Side-chain changes in a nanobody designed against a DUF4180 domain-containing protein

The target was a DUF4180 domain-containing protein from Actinomycetes: MADVLEERAGVPVLVCDPAGPPVATTEQALDLIGGAAWGGAQVVALPAERLDPSFFALGTRFAGDVMQKFVNYRLRLVVVGDISAHLAASGALRALVAESNRHEHIWFVPDLAALDARLAA

The starting nanobody, numbered sequentially along its chain, was: QVKLQESGGGLVQPGESLTLSCAVSVRLSNSLTAGWYRQAPGKQREMVASISSRGTTTYLDSVKGRFTVSRDNTKNTVKLQMNSLKPEDTAIYYCNAYEKVPYDYDEYWGQGTQVTVSS

Computed backbone of the complex, before any changes:
Amino acid sequence: MADVLEERAGVPVLVCDPAGPPVATTEQALDLIGGAAWGGAQVVALPAERLDPSFFALGTRFAGDVMQKFVNYRLRLVVVGDISAHLAASGALRALVAESNRHEHIWFVPDLAALDARLAA
Amino acid sequence: QVKLQESGGGLVQPGESLTLSCAVSVRLSNSLTAGWYRQAPGKQREMVASISSRGTTTYLDSVKGRFTVSRDNTKNTVKLQMNSLKPEDTAIYYCNAYEKVPYDYDEYWGQGTQVTVSS
Repeated sequence: MADVLEERAGVPVLVCDPAGPPVATTEQALDLIGGAAWGGAQVVALPAERLDPSFFALGTRFAGDVMQKFVNYRLRLVVVGDISAHLAASGALRALVAESNRHEHIWFVPDLAALDARLAA
Repeated sequence: QVKLQESGGGLVQPGESLTLSCAVSVRLSNSLTAGWYRQAPGKQREMVASISSRGTTTYLDSVKGRFTVSRDNTKNTVKLQMNSLKPEDTAIYYCNAYEKVPYDYDEYWGQGTQVTVSS
């Protein structure tokens, strides 16, 4: 399976395959960003299971590093999937997710249908 | 570097009370949210109580009305008053604090204090 560039609600979205390579380092995040940018994506829809658990452990600063790279390369990141176990374990993560979802650059959504609804709004 | 140290845990009978205290190594500022989590053996760590920098509190449903979180910014302490304790409250209780940084949050954890409510 492969990451697929799709138009969703008029927006070019790179829909990442849940079975694709992990994103556990800044280098891996930059590889994804580079491919998305080269392909003409404006949004990367990344399944939560592709992100290393350190992304959700905010003491590691990995989430901040990844998000900063997306901002710097002018790509929107949407983390897609059920992260309820992570949210239950960390107030900092709940705060990050709530803050991110109030803005336009980084979103956390439960599924692609929720992404589509939000892009159409 | 923020350091958190819990105290006040112990063994109690059902219906009794305990007060947990968390000493914070820095001034509890307008930017820190603090709280208490617990983890029972074989279970996932869960939020018990949270108190924002402005004093807004949030509680796990099963502890509402029994537990009260408070903060004293002048003494740099966070407290959890636990009343009407039940055997299901048995867990290691962790103090937590976090604050916003660019694109992330800094998050800090204590080492935990054991609370055991005998059956």

All structures and binding effects described here were predicted by computation, and none was measured.

The first trial introduced K100R/Y103F/D106E/E107A into the binder's CDR3 loop, and the variant was predicted to bind worse than the starting design. K100 and D106 had formed salt bridges with target E99 and R61, Y103 had rested on target Q68, and E107 had hydrogen-bonded to target S90. Although the bridging charges were conserved, the variant could not be placed reliably, and no single mutation could be blamed.

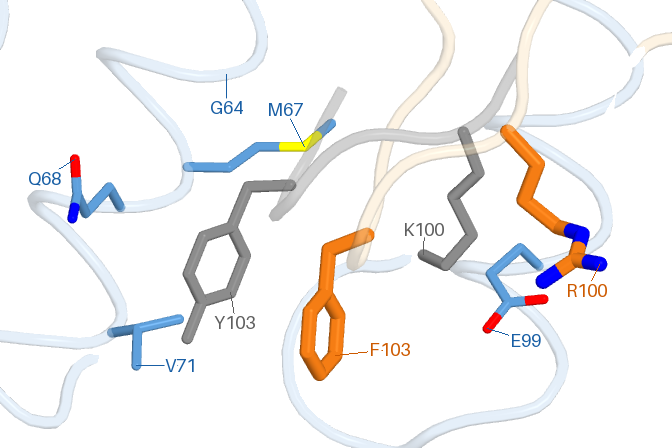
Y103F and K100R laid onto the starting pose near target Q68 and E99, with old side chains gray, new ones orange and target residues blue. Here and below, any dashes link polar atoms that lie close in one sampled model; the text goes by what most predictions agree on, which may be fewer bonds.

Predicted affinity following Y103N/Y105E turned out far lower. Binder Y105 had lain against A95 and L96 on a target helix, and Y103 against target Q68. No dependable pose emerged, but removing both rings and bringing a carboxylate to a nonpolar patch were plausible costs.

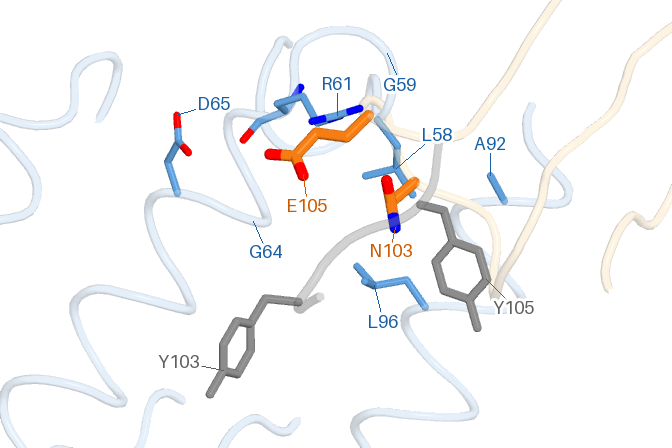
Y105E and Y103N on the earlier pose, near target L58, R61 and L96.

With Y98N/K100R/Y103W/D104T, affinity was expected to decrease sharply. Binder Y98 had covered target G91, A92 and A95, while D104 had leaned on target R61 and hydrogen-bonded to the backbone of G64. The partners of target E99 and Q68 changed too, and the uncertain structure left these effects inseparable.

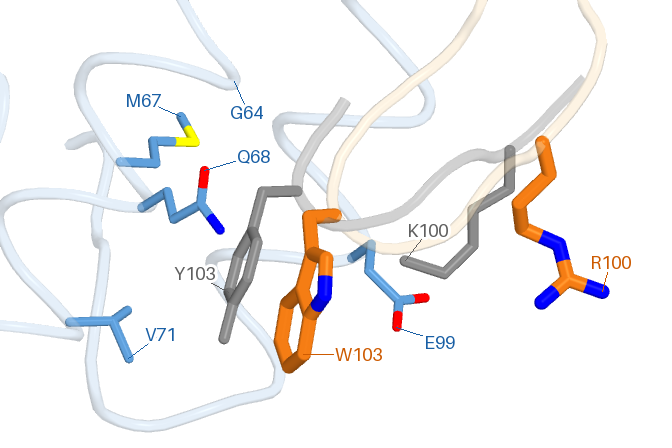
K100R and Y103W on the earlier pose, near target Q68 and E99.

Benchmarked against the starting design, Y105W ranked lower for predicted binding. The tyrosine had packed against target A95 and L96, whereas the tryptophan's contacts could not be established. The larger ring may have been hard to accommodate in this version of the loop.

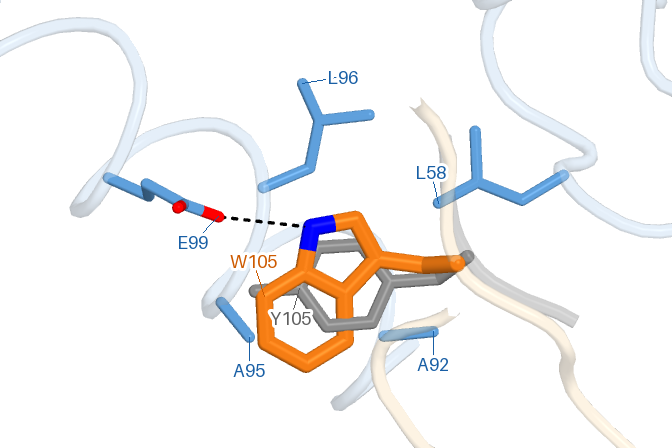
Y105W beside target L58, A95 and L96.

For Y98Q/Y103F/D104G/E107D, computed binding was much lower. The mutations removed the ring over target G91, A92 and A95 and the side chain beside target R61, and shortened the acid that had reached target S90. Without a trustworthy pose, the individual contributions remained unknown.

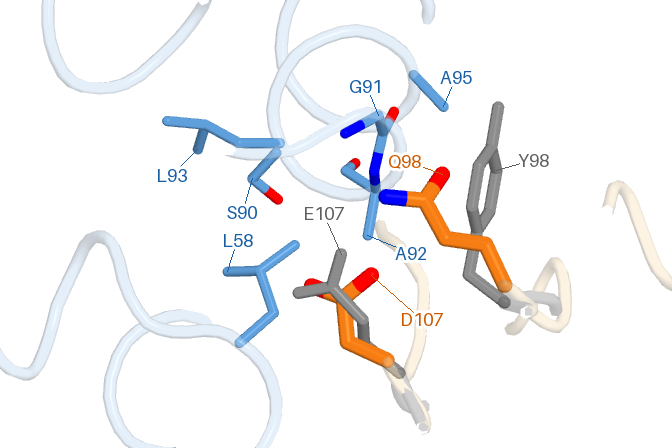
Y98Q and E107D on the earlier pose, near target S90, G91, A92 and A95.

According to the prediction, Y98M alone bound far worse than the starting design. Target G91, A92 and A95 have little or no side chain and had offered the tyrosine a shallow surface. The new contacts were unresolved, but flexible methionine probably covered this surface less well than a flat ring.

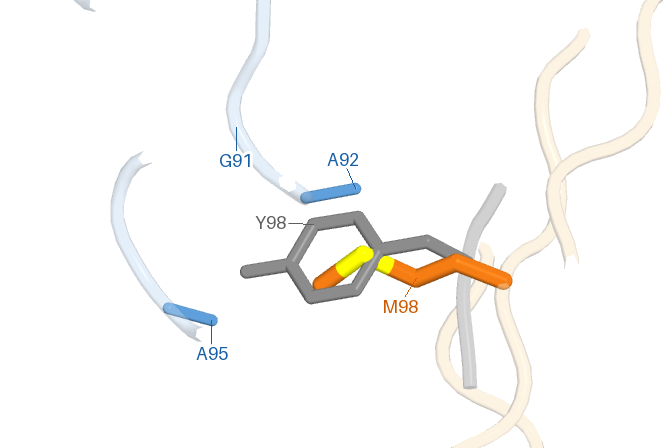
Y98M beside target G91, A92 and A95.

Modelled affinity after Y105F turned out lower, with no settled pose. Phenylalanine kept the ring that had met target A95 and L96 and lacked only the hydroxyl. This suggested a role for that group, although the starting contacts did not reveal one.

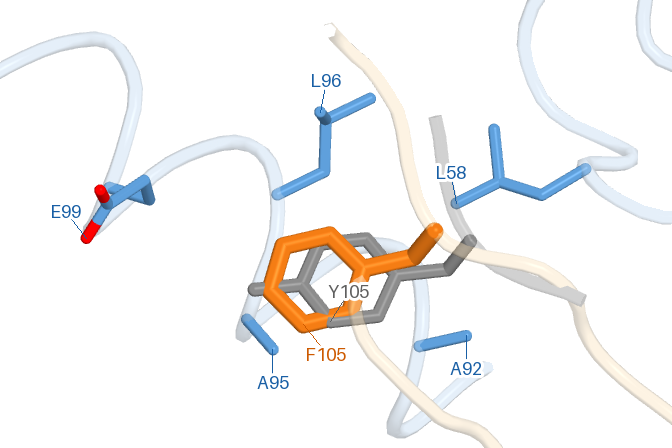
Y105F beside target A95, L96 and E99.

With E99R/Y103F in the binder, affinity was predicted to increase, and the variant became the best design so far. F103 kept the contact with target Q68 and also reached V71, a nonpolar partner suited to phenylalanine. Binder position 99 made no persistent target contact before or after, although its charge reversal could have acted indirectly, so neither mutation could take sole credit.

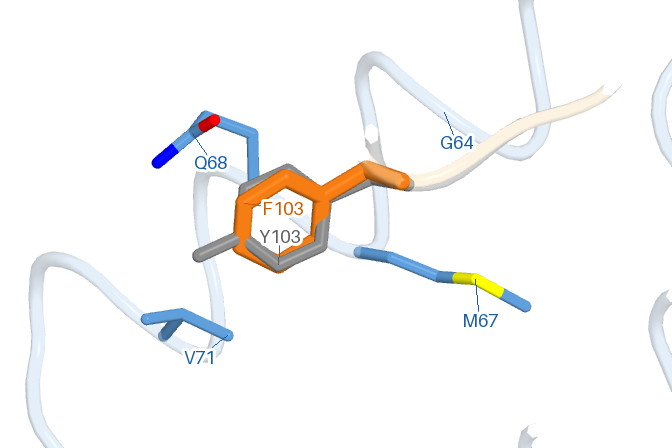
Y103F beside target Q68 and V71.

Compared with that design, Y105E/E107G ranked far lower for predicted binding and could not be positioned with confidence. In the parent, Y105 lay against target L58, A95 and L96 and hydrogen-bonded to target E99, while E107 bonded to target S90. Glutamate was presumably a poor match for the nonpolar patch, and glycine had no side chain to offer S90.

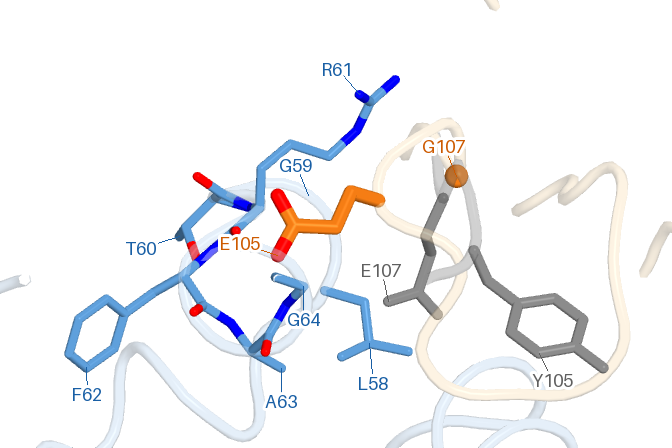
Y105E and E107G on the earlier pose, near target L58, G59 and R61.

For D106Y/E107Y, modelled binding was much lower than for the best design so far. Bulky neutral rings replaced the acids that had formed the salt bridge to target R61 and the hydrogen bond to S90. The resulting geometry was uncertain, and either lost charge or crowding could have contributed.

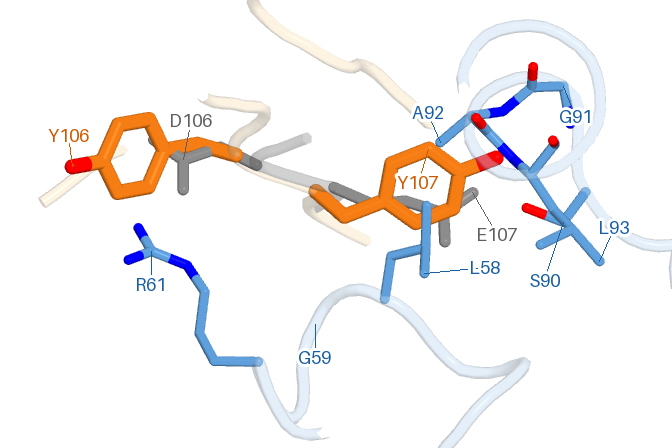
D106Y and E107Y on the earlier pose, near target R61, S90 and A92.

The Y98G variant was predicted to bind far worse. It yielded no reliable complex, but deleting the side chain presumably left target G91, A92 and A95 uncovered and may also have loosened the base of CDR3.

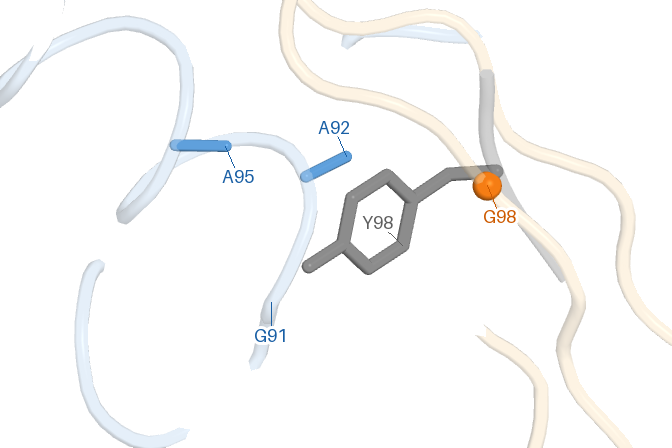
Y98G on the earlier pose, near target G91, A92 and A95.

Computed affinity following F103V/Y105N turned out much lower. The mutations took away the rings facing target Q68 and V71 on one side and target L58, A95 and L96 on the other. The smaller replacements probably filled these spaces poorly, although their placement was unresolved.

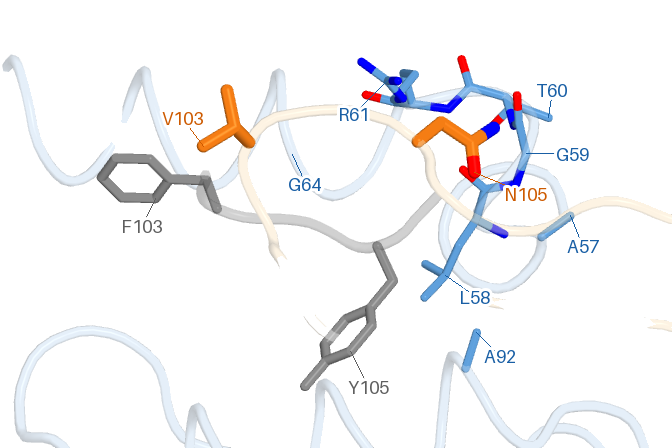
F103V and Y105N on the earlier pose, near target L58, R61 and G64.

With Y98W/V101Y/F103T/D106W, affinity was expected to fall steeply. Binder V101 had only grazed target R61, but Y98 and F103 had supplied aromatic packing and D106 a salt bridge to that arginine. Tryptophan could not replace the charge, though so many changes and no credible pose left the cause open.

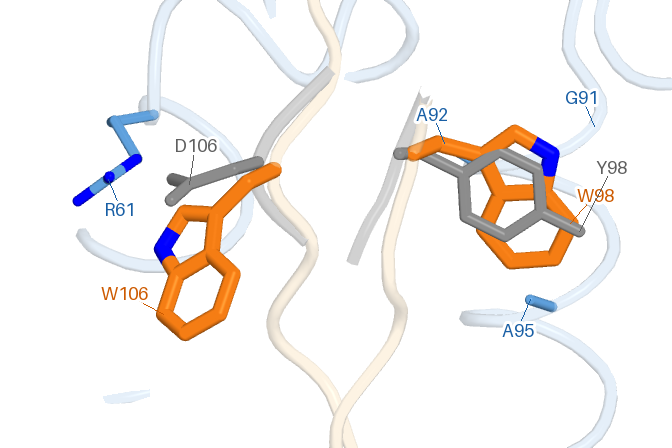
Y98W and D106W on the earlier pose, near target R61, G91 and A95.

Set against the best design so far, K100N ranked far lower for predicted binding. The lysine had both packed against target E99 and formed a salt bridge with it. The new arrangement was undetermined, but short, neutral asparagine probably lacked the reach and charge to do the same.

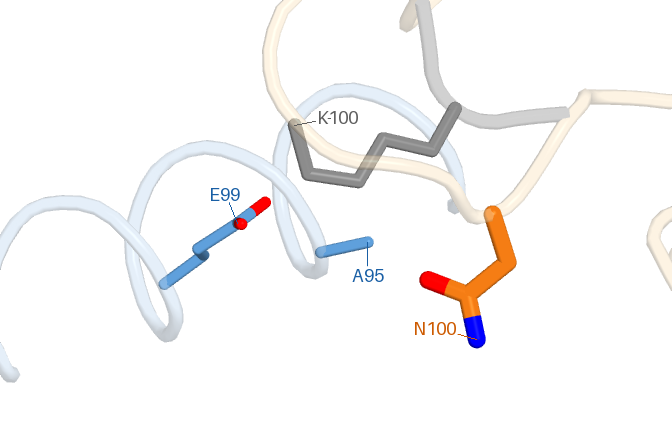
K100N beside target A95 and E99.

For E107D, predicted binding was higher, and the mutation was carried forward. The shorter acid gave up the hydrogen bond to target S90, stayed against A92 and gained contact with L58. In the binder framework, R45 gained a hydrogen bond to the backbone of target A89, while Q44 lost its bond to target A85 and Y37 its contact with target S90. The benefit may therefore have come from a better overall seating, one not evident when E107D accompanied other mutations in the fifth trial.

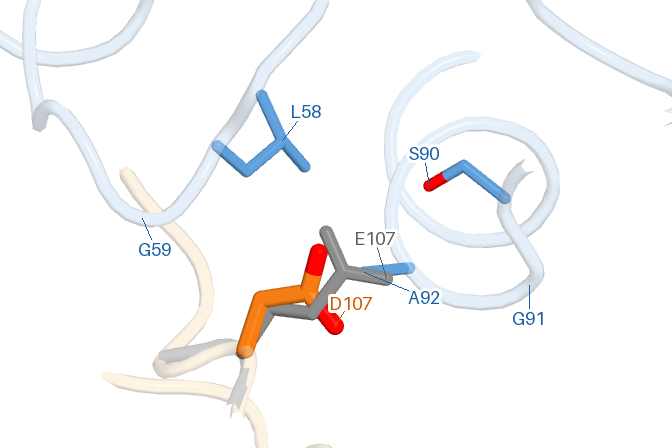
E107D beside target L58, S90 and A92.

According to the prediction, V101A/F103L bound far worse than this new design. V101 had only brushed target R61, while F103 had rested on target Q68. These modest contacts did not readily explain so large a loss, and the variant had no firm pose to interpret.

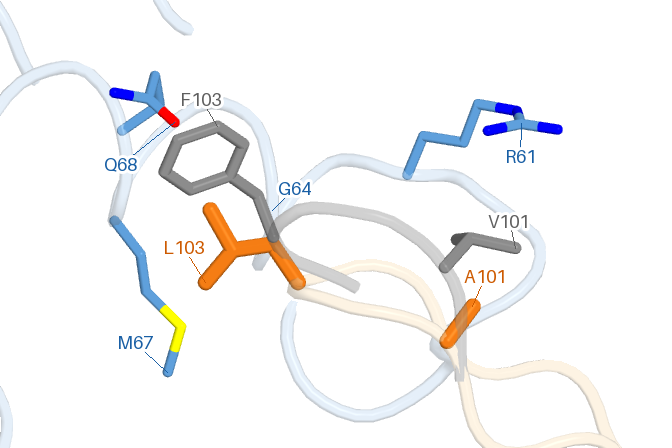
V101A and F103L beside target R61 and Q68.

Modelled affinity following Y105W turned out higher, and the variant became the best design so far. Tryptophan kept the packing against target L58, A95 and L96 and added a backbone hydrogen bond to target R61. Binder D104 exchanged its contacts with target G64 for a salt bridge to R61, while F103 lost its packing against target Q68. The same mutation had been unfavorable in the starting design, so its value evidently depended on one or more of E99R, Y103F and E107D.

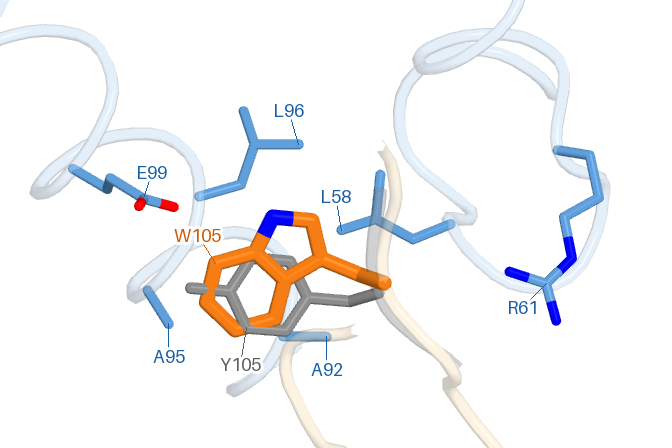
Y105W beside target L58, R61, A95 and L96.

With S29F/N30T/L32Y/F103Y, affinity was predicted to increase, and all four mutations were kept. The three CDR1 positions had no lasting contact with the target before or after, and either ring at 103 only skimmed target Q68. The contacts did not explain the gain.

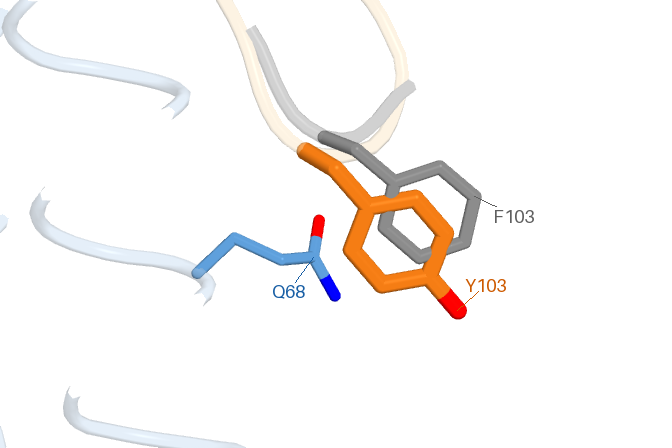
F103Y beside target Q68.

Benchmarked against that design, Y98V/Y108W ranked far lower for predicted binding and gave no dependable structure. Y98 had covered target G91, A92 and A95, whereas Y108 had scarcely reached target R61. The earlier single mutations at 98 made loss of that ring the likelier cause, although this trial did not isolate it.

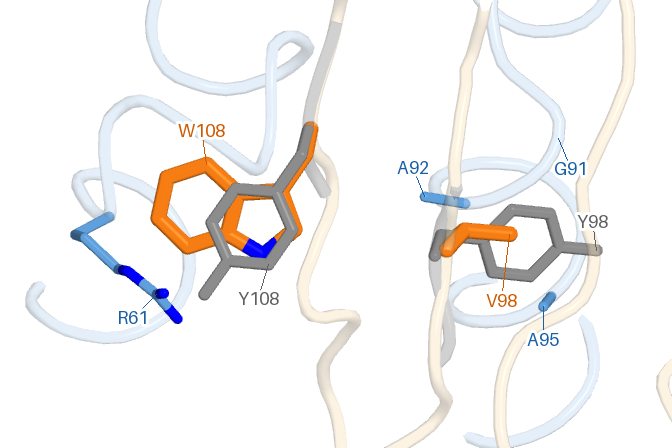
Y98V and Y108W on the earlier pose, near target R61, G91, A92 and A95.

The best design overall carried S29F/N30T/L32Y/E99R/Y105W/E107D, with position 103 restored to tyrosine, and was predicted to bind far better than the starting nanobody, through a confidently modelled interface. Its sequence was: QVKLQESGGGLVQPGESLTLSCAVSVRLFTSYTAGWYRQAPGKQREMVASISSRGTTTYLDSVKGRFTVSRDNTKNTVKLQMNSLKPEDTAIYYCNAYRKVPYDWDDYWGQGTQVTVSS

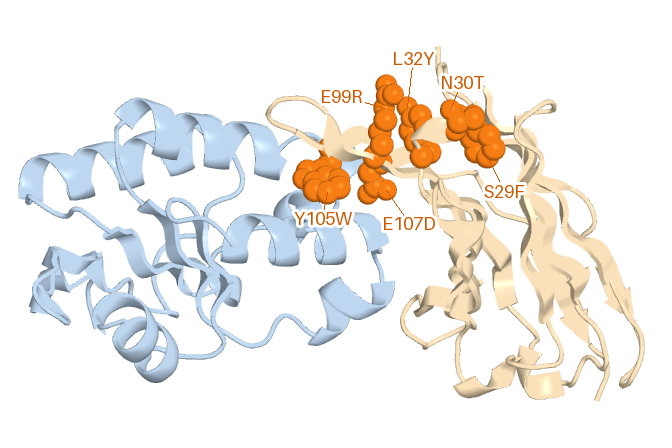
The whole final complex, with the target pale blue, the binder pale orange and side chains that differ from the start as orange spheres.

Taken together, the predictions favored aromatic CDR3 side chains laid over the target's small and nonpolar helical residues. Binder position 98 was best left as tyrosine over target G91, A92 and A95, since every variant that replaced it fared far worse. Position 105, against target L58, A95 and L96, favored tyrosine in the starting loop and tryptophan in the altered one. Around these rings, the preferred residues were a long, positive lysine at 100 beside target E99, aspartates at 104 and 106 paired with target R61, and a short aspartate at 107 against target L58 and A92. Framework residues Y37, Q44, R45 and M47, which were never varied, completed the interface along target A85 to R94, largely through hydrogen bonds to its backbone. The predictions argued against replacing Y98 or shortening K100 and, on the evidence of combined mutations only, against nonaromatic residues at 103 or 105 and bulky rings in place of the acids at 106 and 107.